# Side-chain replacements in a minibinder against a bacterial DUF4440 protein

The starting design was a 93-residue minibinder modelled against a bacterial DUF4440 domain-containing protein.

Target sequence: MNRFYLIPSLFLVIMACSNNRSSDISSNDNIVNIDIQKKEVKNTLSKMWEAIEKNDMELYASFIHPDFTQFGESDSILRIGKGVEVNGIKDWLENSSDIHTEMIDAKVTINGNVAWIVYYWSDTGLTNGIQFKSKGKSTRIFVKENNKWLCIHGHYTLLP

Starting sequence: VDPESPEAKAVIEARMLDGAAEAMAALGLPPPSEHVELRTVVRYEGDEVTLVSTFRDRDTGFAKRAQVTLSPPETLDDLRDALMAVLSRPGSR

In silico complex, binder last:
Amino acid sequence: MNRFYLIPSLFLVIMACSNNRSSDISSNDNIVNIDIQKKEVKNTLSKMWEAIEKNDMELYASFIHPDFTQFGESDSILRIGKGVEVNGIKDWLENSSDIHTEMIDAKVTINGNVAWIVYYWSDTGLTNGIQFKSKGKSTRIFVKENNKWLCIHGHYTLLP
Amino acid sequence: VDPESPEAKAVIEARMLDGAAEAMAALGLPPPSEHVELRTVVRYEGDEVTLVSTFRDRDTGFAKRAQVTLSPPETLDDLRDALMAVLSRPGSR
């Protein structure tokens, strides 16, 4: 009986105020945290493209999950493996320059440690001395591991 | 160069076949079978043309699609090089 009396008054007041204000702050912090995470996912994708544009393939690879898979813009088959992705870009960049990619109308959904981003894109550059421009729409899936968003899946569609 | 000329179509189809074969090899698939379909559509948009070329292997179901928008190429070699550039894209945008 006296154990609860010796603990309750100061501890309960702290717990009650903390619970009410912590619950309200935690609910508001969850909304703000989701918005921060959405920005993190968008920024991660932008940094992945910047890494390609600078031919920084160690940095690019650092954003790719080991279990990466993708449906490419031109092939009818699932492409499996982080190594296939990273090496494919390396080979392409050997003959490419002035690569620039723009993200358009991106929307991010967060569900726990999983996120998906849907967006339109356009790109320009030179490959084999030939100027190209393309546009498309894509979905990417990211998983948060060790406080970092890693791309685990992509589906890319080339548009007219 | 007229992208719809027989010479241009032959260049496009040869490059698509080679590009598809290269992609299939990189993915650990069998080489193209004897039952392949090759098709190219040309669209004109102002001073540019858009080529949409497809390869389909009927036996394996593998397909590959290339799309390029360019000013009409001056030579058949320029057309080939534009197609090679598009076919080499990793497609991870």

The binder's third strand ran alongside the target's S74–I77 loop, its helices touched the flanks of the site, and its C-terminal tail reached in among the target's helices and strands. All structures were computed, and each replacement's effect was inferred from those predictions rather than measured. Every round was compared with the baseline, the best design up to that point.

## Round 1: E48V+A63N

E48V+A63N compromised predicted affinity for the target. In the binder's second strand, V48 gave up a marginal contact with target K133. In the third, N63 kept alanine's backbone hydrogen bonds to target S76. These small changes did not explain the decline or assign it to either replacement.

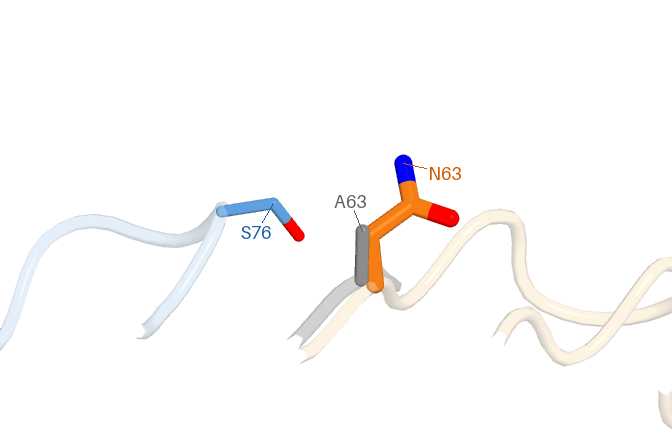
A63N beside target S76, with the old side chain gray, the new one orange and target residues blue. Throughout, dashed lines are the polar contacts of just the one model drawn; the text goes by what most predictions agree on, which may be fewer bonds.

## Round 2: G91K

In the G91K variant, modelled binding was far weaker than in the baseline. The tail glycine had lain lightly against target G72, E73 and Y156, whereas the lysine variant could not be placed reliably. This spot probably needed glycine's small size or backbone flexibility.

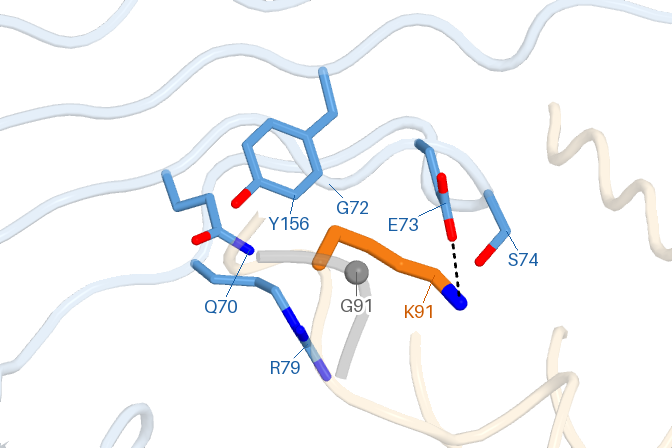
G91K with target G72, E73 and Y156.

## Round 3: A85L

The binder with A85L was expected to bind less avidly than the baseline. Leucine extended this second-helix contact from target T127 to N128, but binder P90 lost its hydrogen bond to target R79 and binder S92 left target Y156. The added bulk may have shifted the tail.

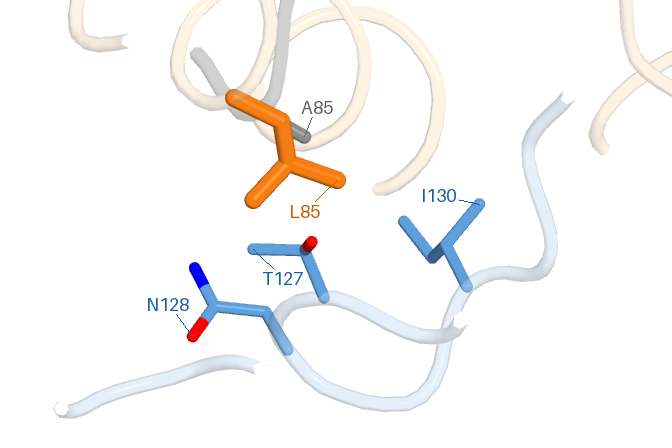
A85L with target T127, N128 and I130.

## Round 4: A23K+Q67I

A23K+Q67I was flagged as probably tighter, and became the baseline. In the third strand, isoleucine traded glutamine's hydrogen bond to the target L159 backbone for packing against L158, L159 and P160, a plausible match for that nonpolar patch. In the first helix, position 23 went from grazing target D75 to placing a like charge near target R79. Neither replacement was tested alone.

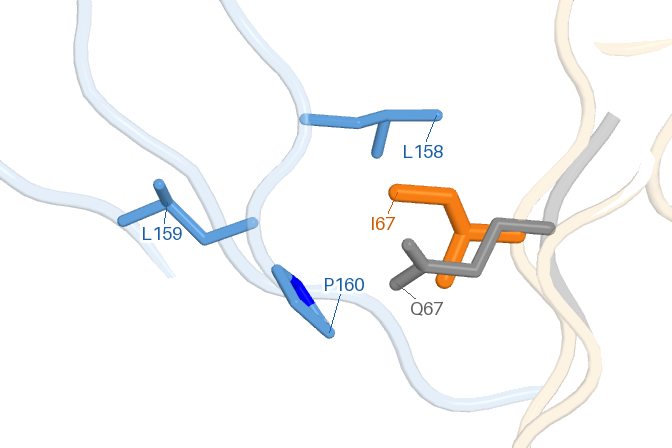
Q67I with target L158, L159 and P160.

## Round 5: P90Q+G91I

The predicted outcome for P90Q+G91I was a large loss. Proline had rested against target I89 and W92, while glutamine instead contacted target S74 and L158. I91 lost glycine's backbone hydrogen bonds to target E73 and R79. The tail's rearrangement fitted a need for glycine, although proline's removal may also have mattered.

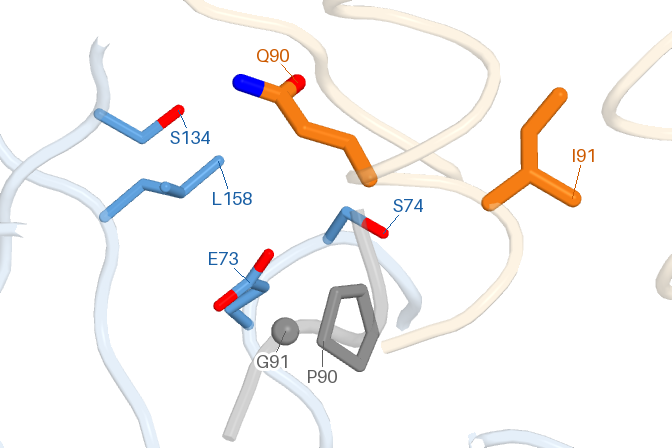
P90Q+G91I with target E73, S74, S134 and L158, the old binder laid onto the new pose.

## Round 6: K64N+A85L

K64N+A85L reduced computed affinity. The shorter N64, in the third strand, lost lysine's hydrogen bond to target S74, and position 85 moved from target I130 to T127. Leucine had already been unfavorable alone, so the cost of K64N remained uncertain.

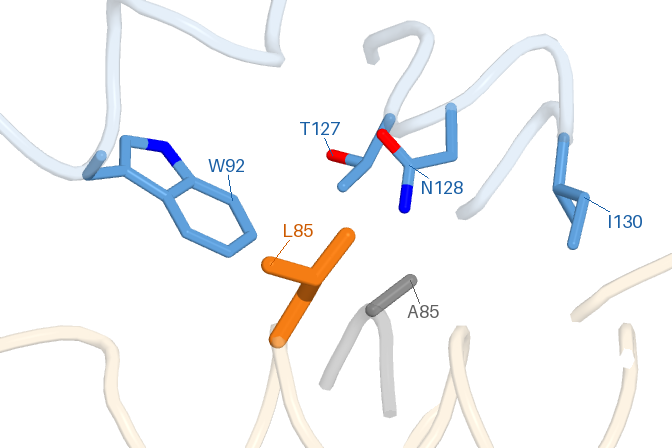
A85L with target W92, T127, N128 and I130.

## Round 7: V52A

In the V52A variant, predicted binding was about as strong as in the baseline, which was retained. This second-strand valine had only brushed target P160, and alanine made no consistent contact, suggesting a peripheral position.

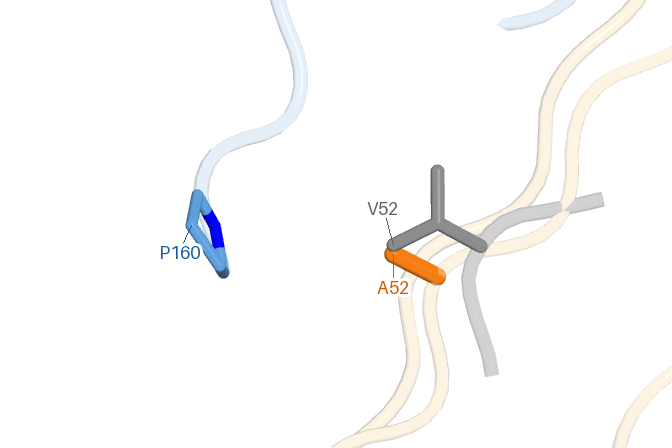
V52A beside target P160.

## Round 8: S92Y

The binder with S92Y was predicted to bind less avidly than the baseline. Tyrosine kept the tail's backbone hydrogen bond to target R140 and lay against target E85, G88 and I89. However, serine's hydrogen bond to target E85 and contact with Y156 disappeared. A small hydroxyl side chain apparently fitted better than a large ring.

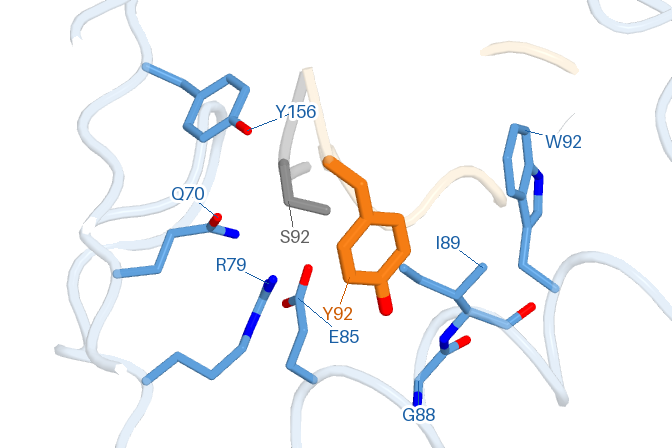
S92Y with target E85, G88, I89 and Y156.

## Round 9: A82L+R93E

A82L+R93E was flagged as probably far looser. L82, in the second helix, made fuller contact with target I130 than alanine had. The terminal arginine had formed a salt bridge with target D123, packed against T101 and W121, and hydrogen-bonded to E73, T101, Y119 and R140. Glutamate held none of these. Charge reversal at an acidic site was the likely cause, though it was not isolated.

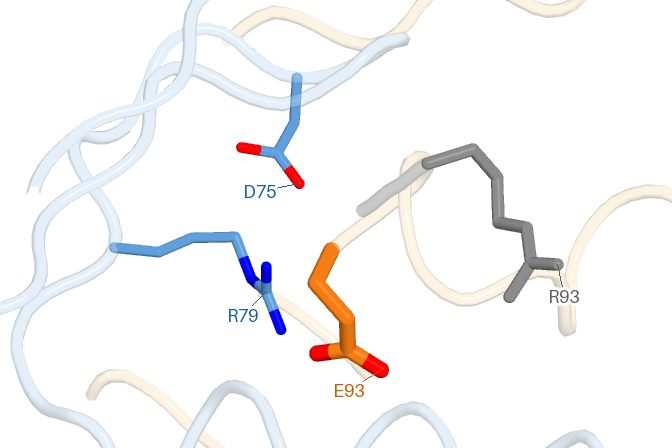
R93E with target D75 and R79, the old binder laid onto the new pose.

## Round 10: S88V

The computed outcome for S88V was a gain, and it was carried forward. Like serine, valine at the end of the second helix only skimmed target W92 and T127. A nonpolar group may have suited the tryptophan's surroundings, but the contacts gave no clear explanation.

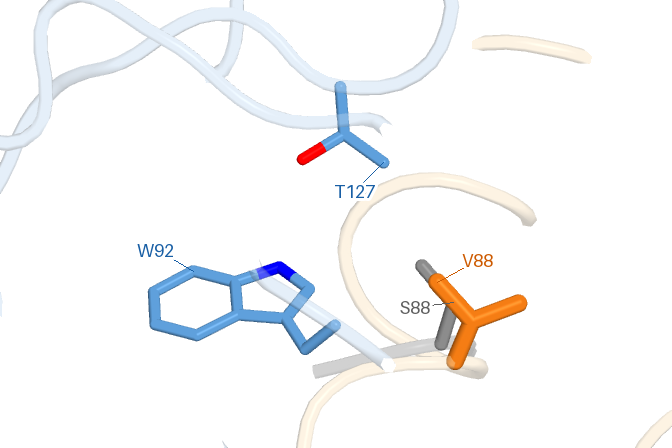
S88V with target W92 and T127.

## Round 11: R65E

R65E severely compromised predicted affinity. Glutamate kept the third strand's backbone pairing with target S74, but lost a further bond to S74 and arginine's hydrogen bond to the target L158 backbone. A shorter, acidic side chain could not donate that bond, and may have been repelled by target E73 and D75.

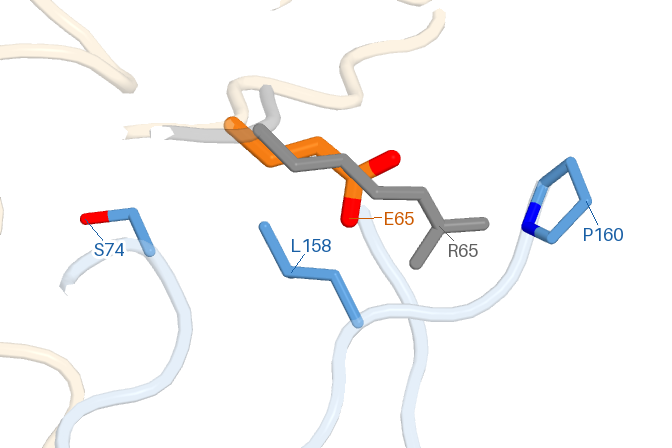
R65E with target S74, L158 and P160.

## Round 12: R43A+R65N

In the R43A+R65N variant, modelled binding was far weaker than in the baseline. A43, in the first strand, lost arginine's packing against target P160. N65 kept only the backbone pairing with target S74. Its resemblance to E65 suggested that arginine's reach mattered, although R43A could have contributed.

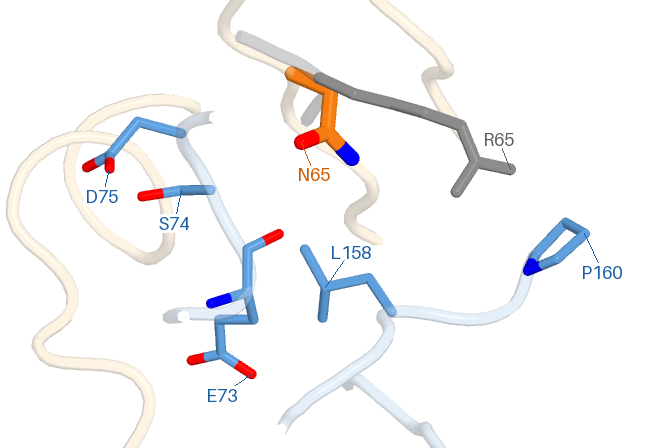
R65N with target E73, S74, D75, L158 and P160.

## Round 13: R89K

The binder with R89K was expected to bind more avidly, and it became the baseline. At the start of the tail, lysine preserved the salt bridges to target E73 and D123 and the hydrogen bond to S134, while its packing shifted from target W92 to F132. The slimmer cation may have fitted better between the two acids.

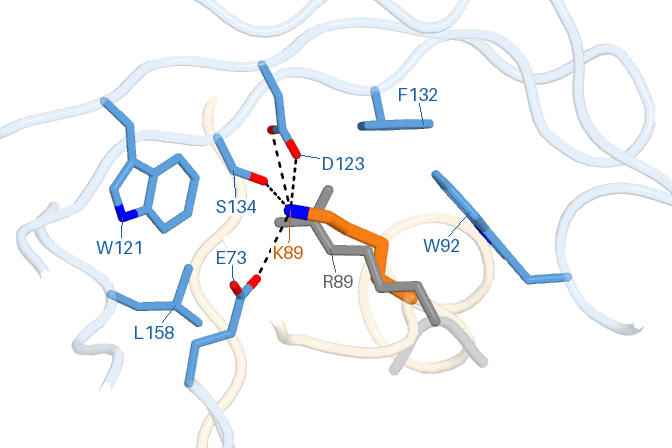
R89K with target E73, W92, D123, F132 and S134.

## Round 14: R65G+K89R

R65G+K89R was flagged as probably far looser, and yielded no dependable binding pose. Because K89R simply restored the earlier arginine, this variant differed from the round 10 design only by R65G. Glycine removed the side chain that reached target L158 and may also have loosened the strand paired with target S74.

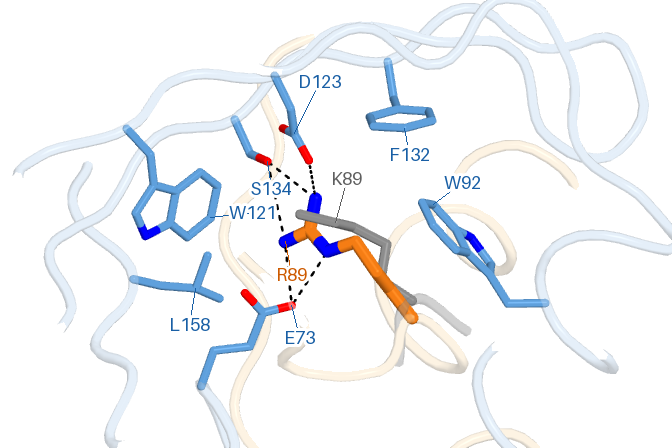
K89R with target E73, W92, D123, F132 and S134.

## Round 15: L27G

The predicted outcome for L27G was a wash, and leucine was kept. In the baseline this first-helix residue made only slight contact with target I77, as did glycine, so little appeared to depend on its side chain.

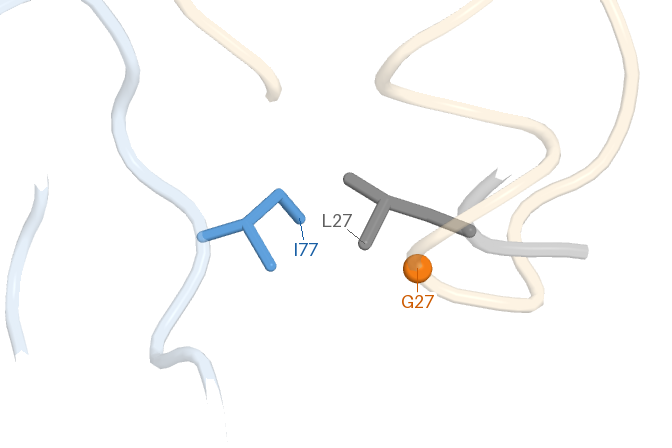
L27G beside target I77.

## Round 16: I67W

I67W sharply lowered computed affinity. Tryptophan still lay against target L158, L159 and P160, but binder R65 lost its hydrogen bond to the L158 backbone, and binder D81 and A85 left target I130. The large ring probably displaced neighboring parts of the interface.

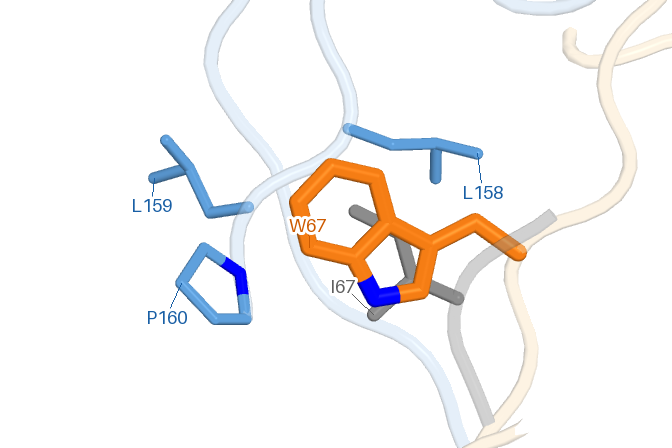
I67W with target L158, L159 and P160.

## The final design

The best design was that of round 13, carrying A23K+Q67I+S88V+R89K. Its interface was modelled with confidence, and it was predicted to bind far better than the starting design.

Final sequence: VDPESPEAKAVIEARMLDGAAEKMAALGLPPPSEHVELRTVVRYEGDEVTLVSTFRDRDTGFAKRAIVTLSPPETLDDLRDALMAVLVKPGSR

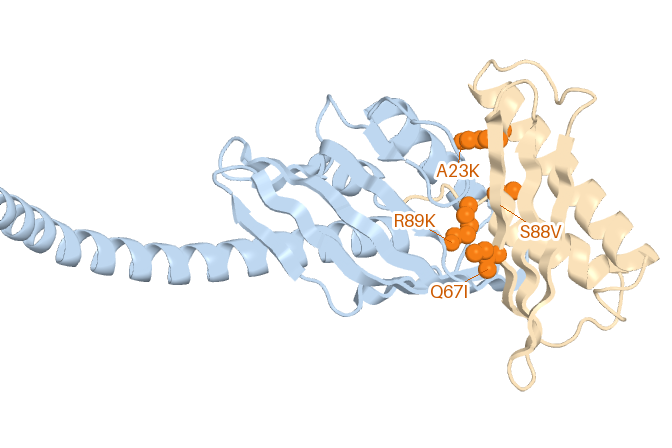
The final complex, with the target pale blue, the binder pale orange and side chains that differ from the start as orange spheres.

## What the target wants from a binder

The predictions favored a tail with positive charges at binder positions 89 and 93: lysine between target E73 and D123, and arginine against target D123 and W121. Between them, they favored P90 against target I89 and W92, glycine at 91, and a small hydrogen-bonding serine at 92 facing target E85.

In the third strand, the preferred arrangement paired the backbone of binder positions 63 and 65 with target S76 and S74, and used R65 to reach the target L158 backbone. A medium-sized aliphatic residue at 67 covered target L158–P160. In the second helix, alanine at 85 and valine at 88 were preferred, while binder positions 27 and 52 tolerated smaller residues.

The predictions argued against bulky side chains at binder positions 85, 91 and 92, tryptophan at 67, shorter residues at 65 and, probably, an acid at 93. Added packing was generally a poor trade when it came with the loss of the hydrogen bonds and salt bridges holding the strand and tail.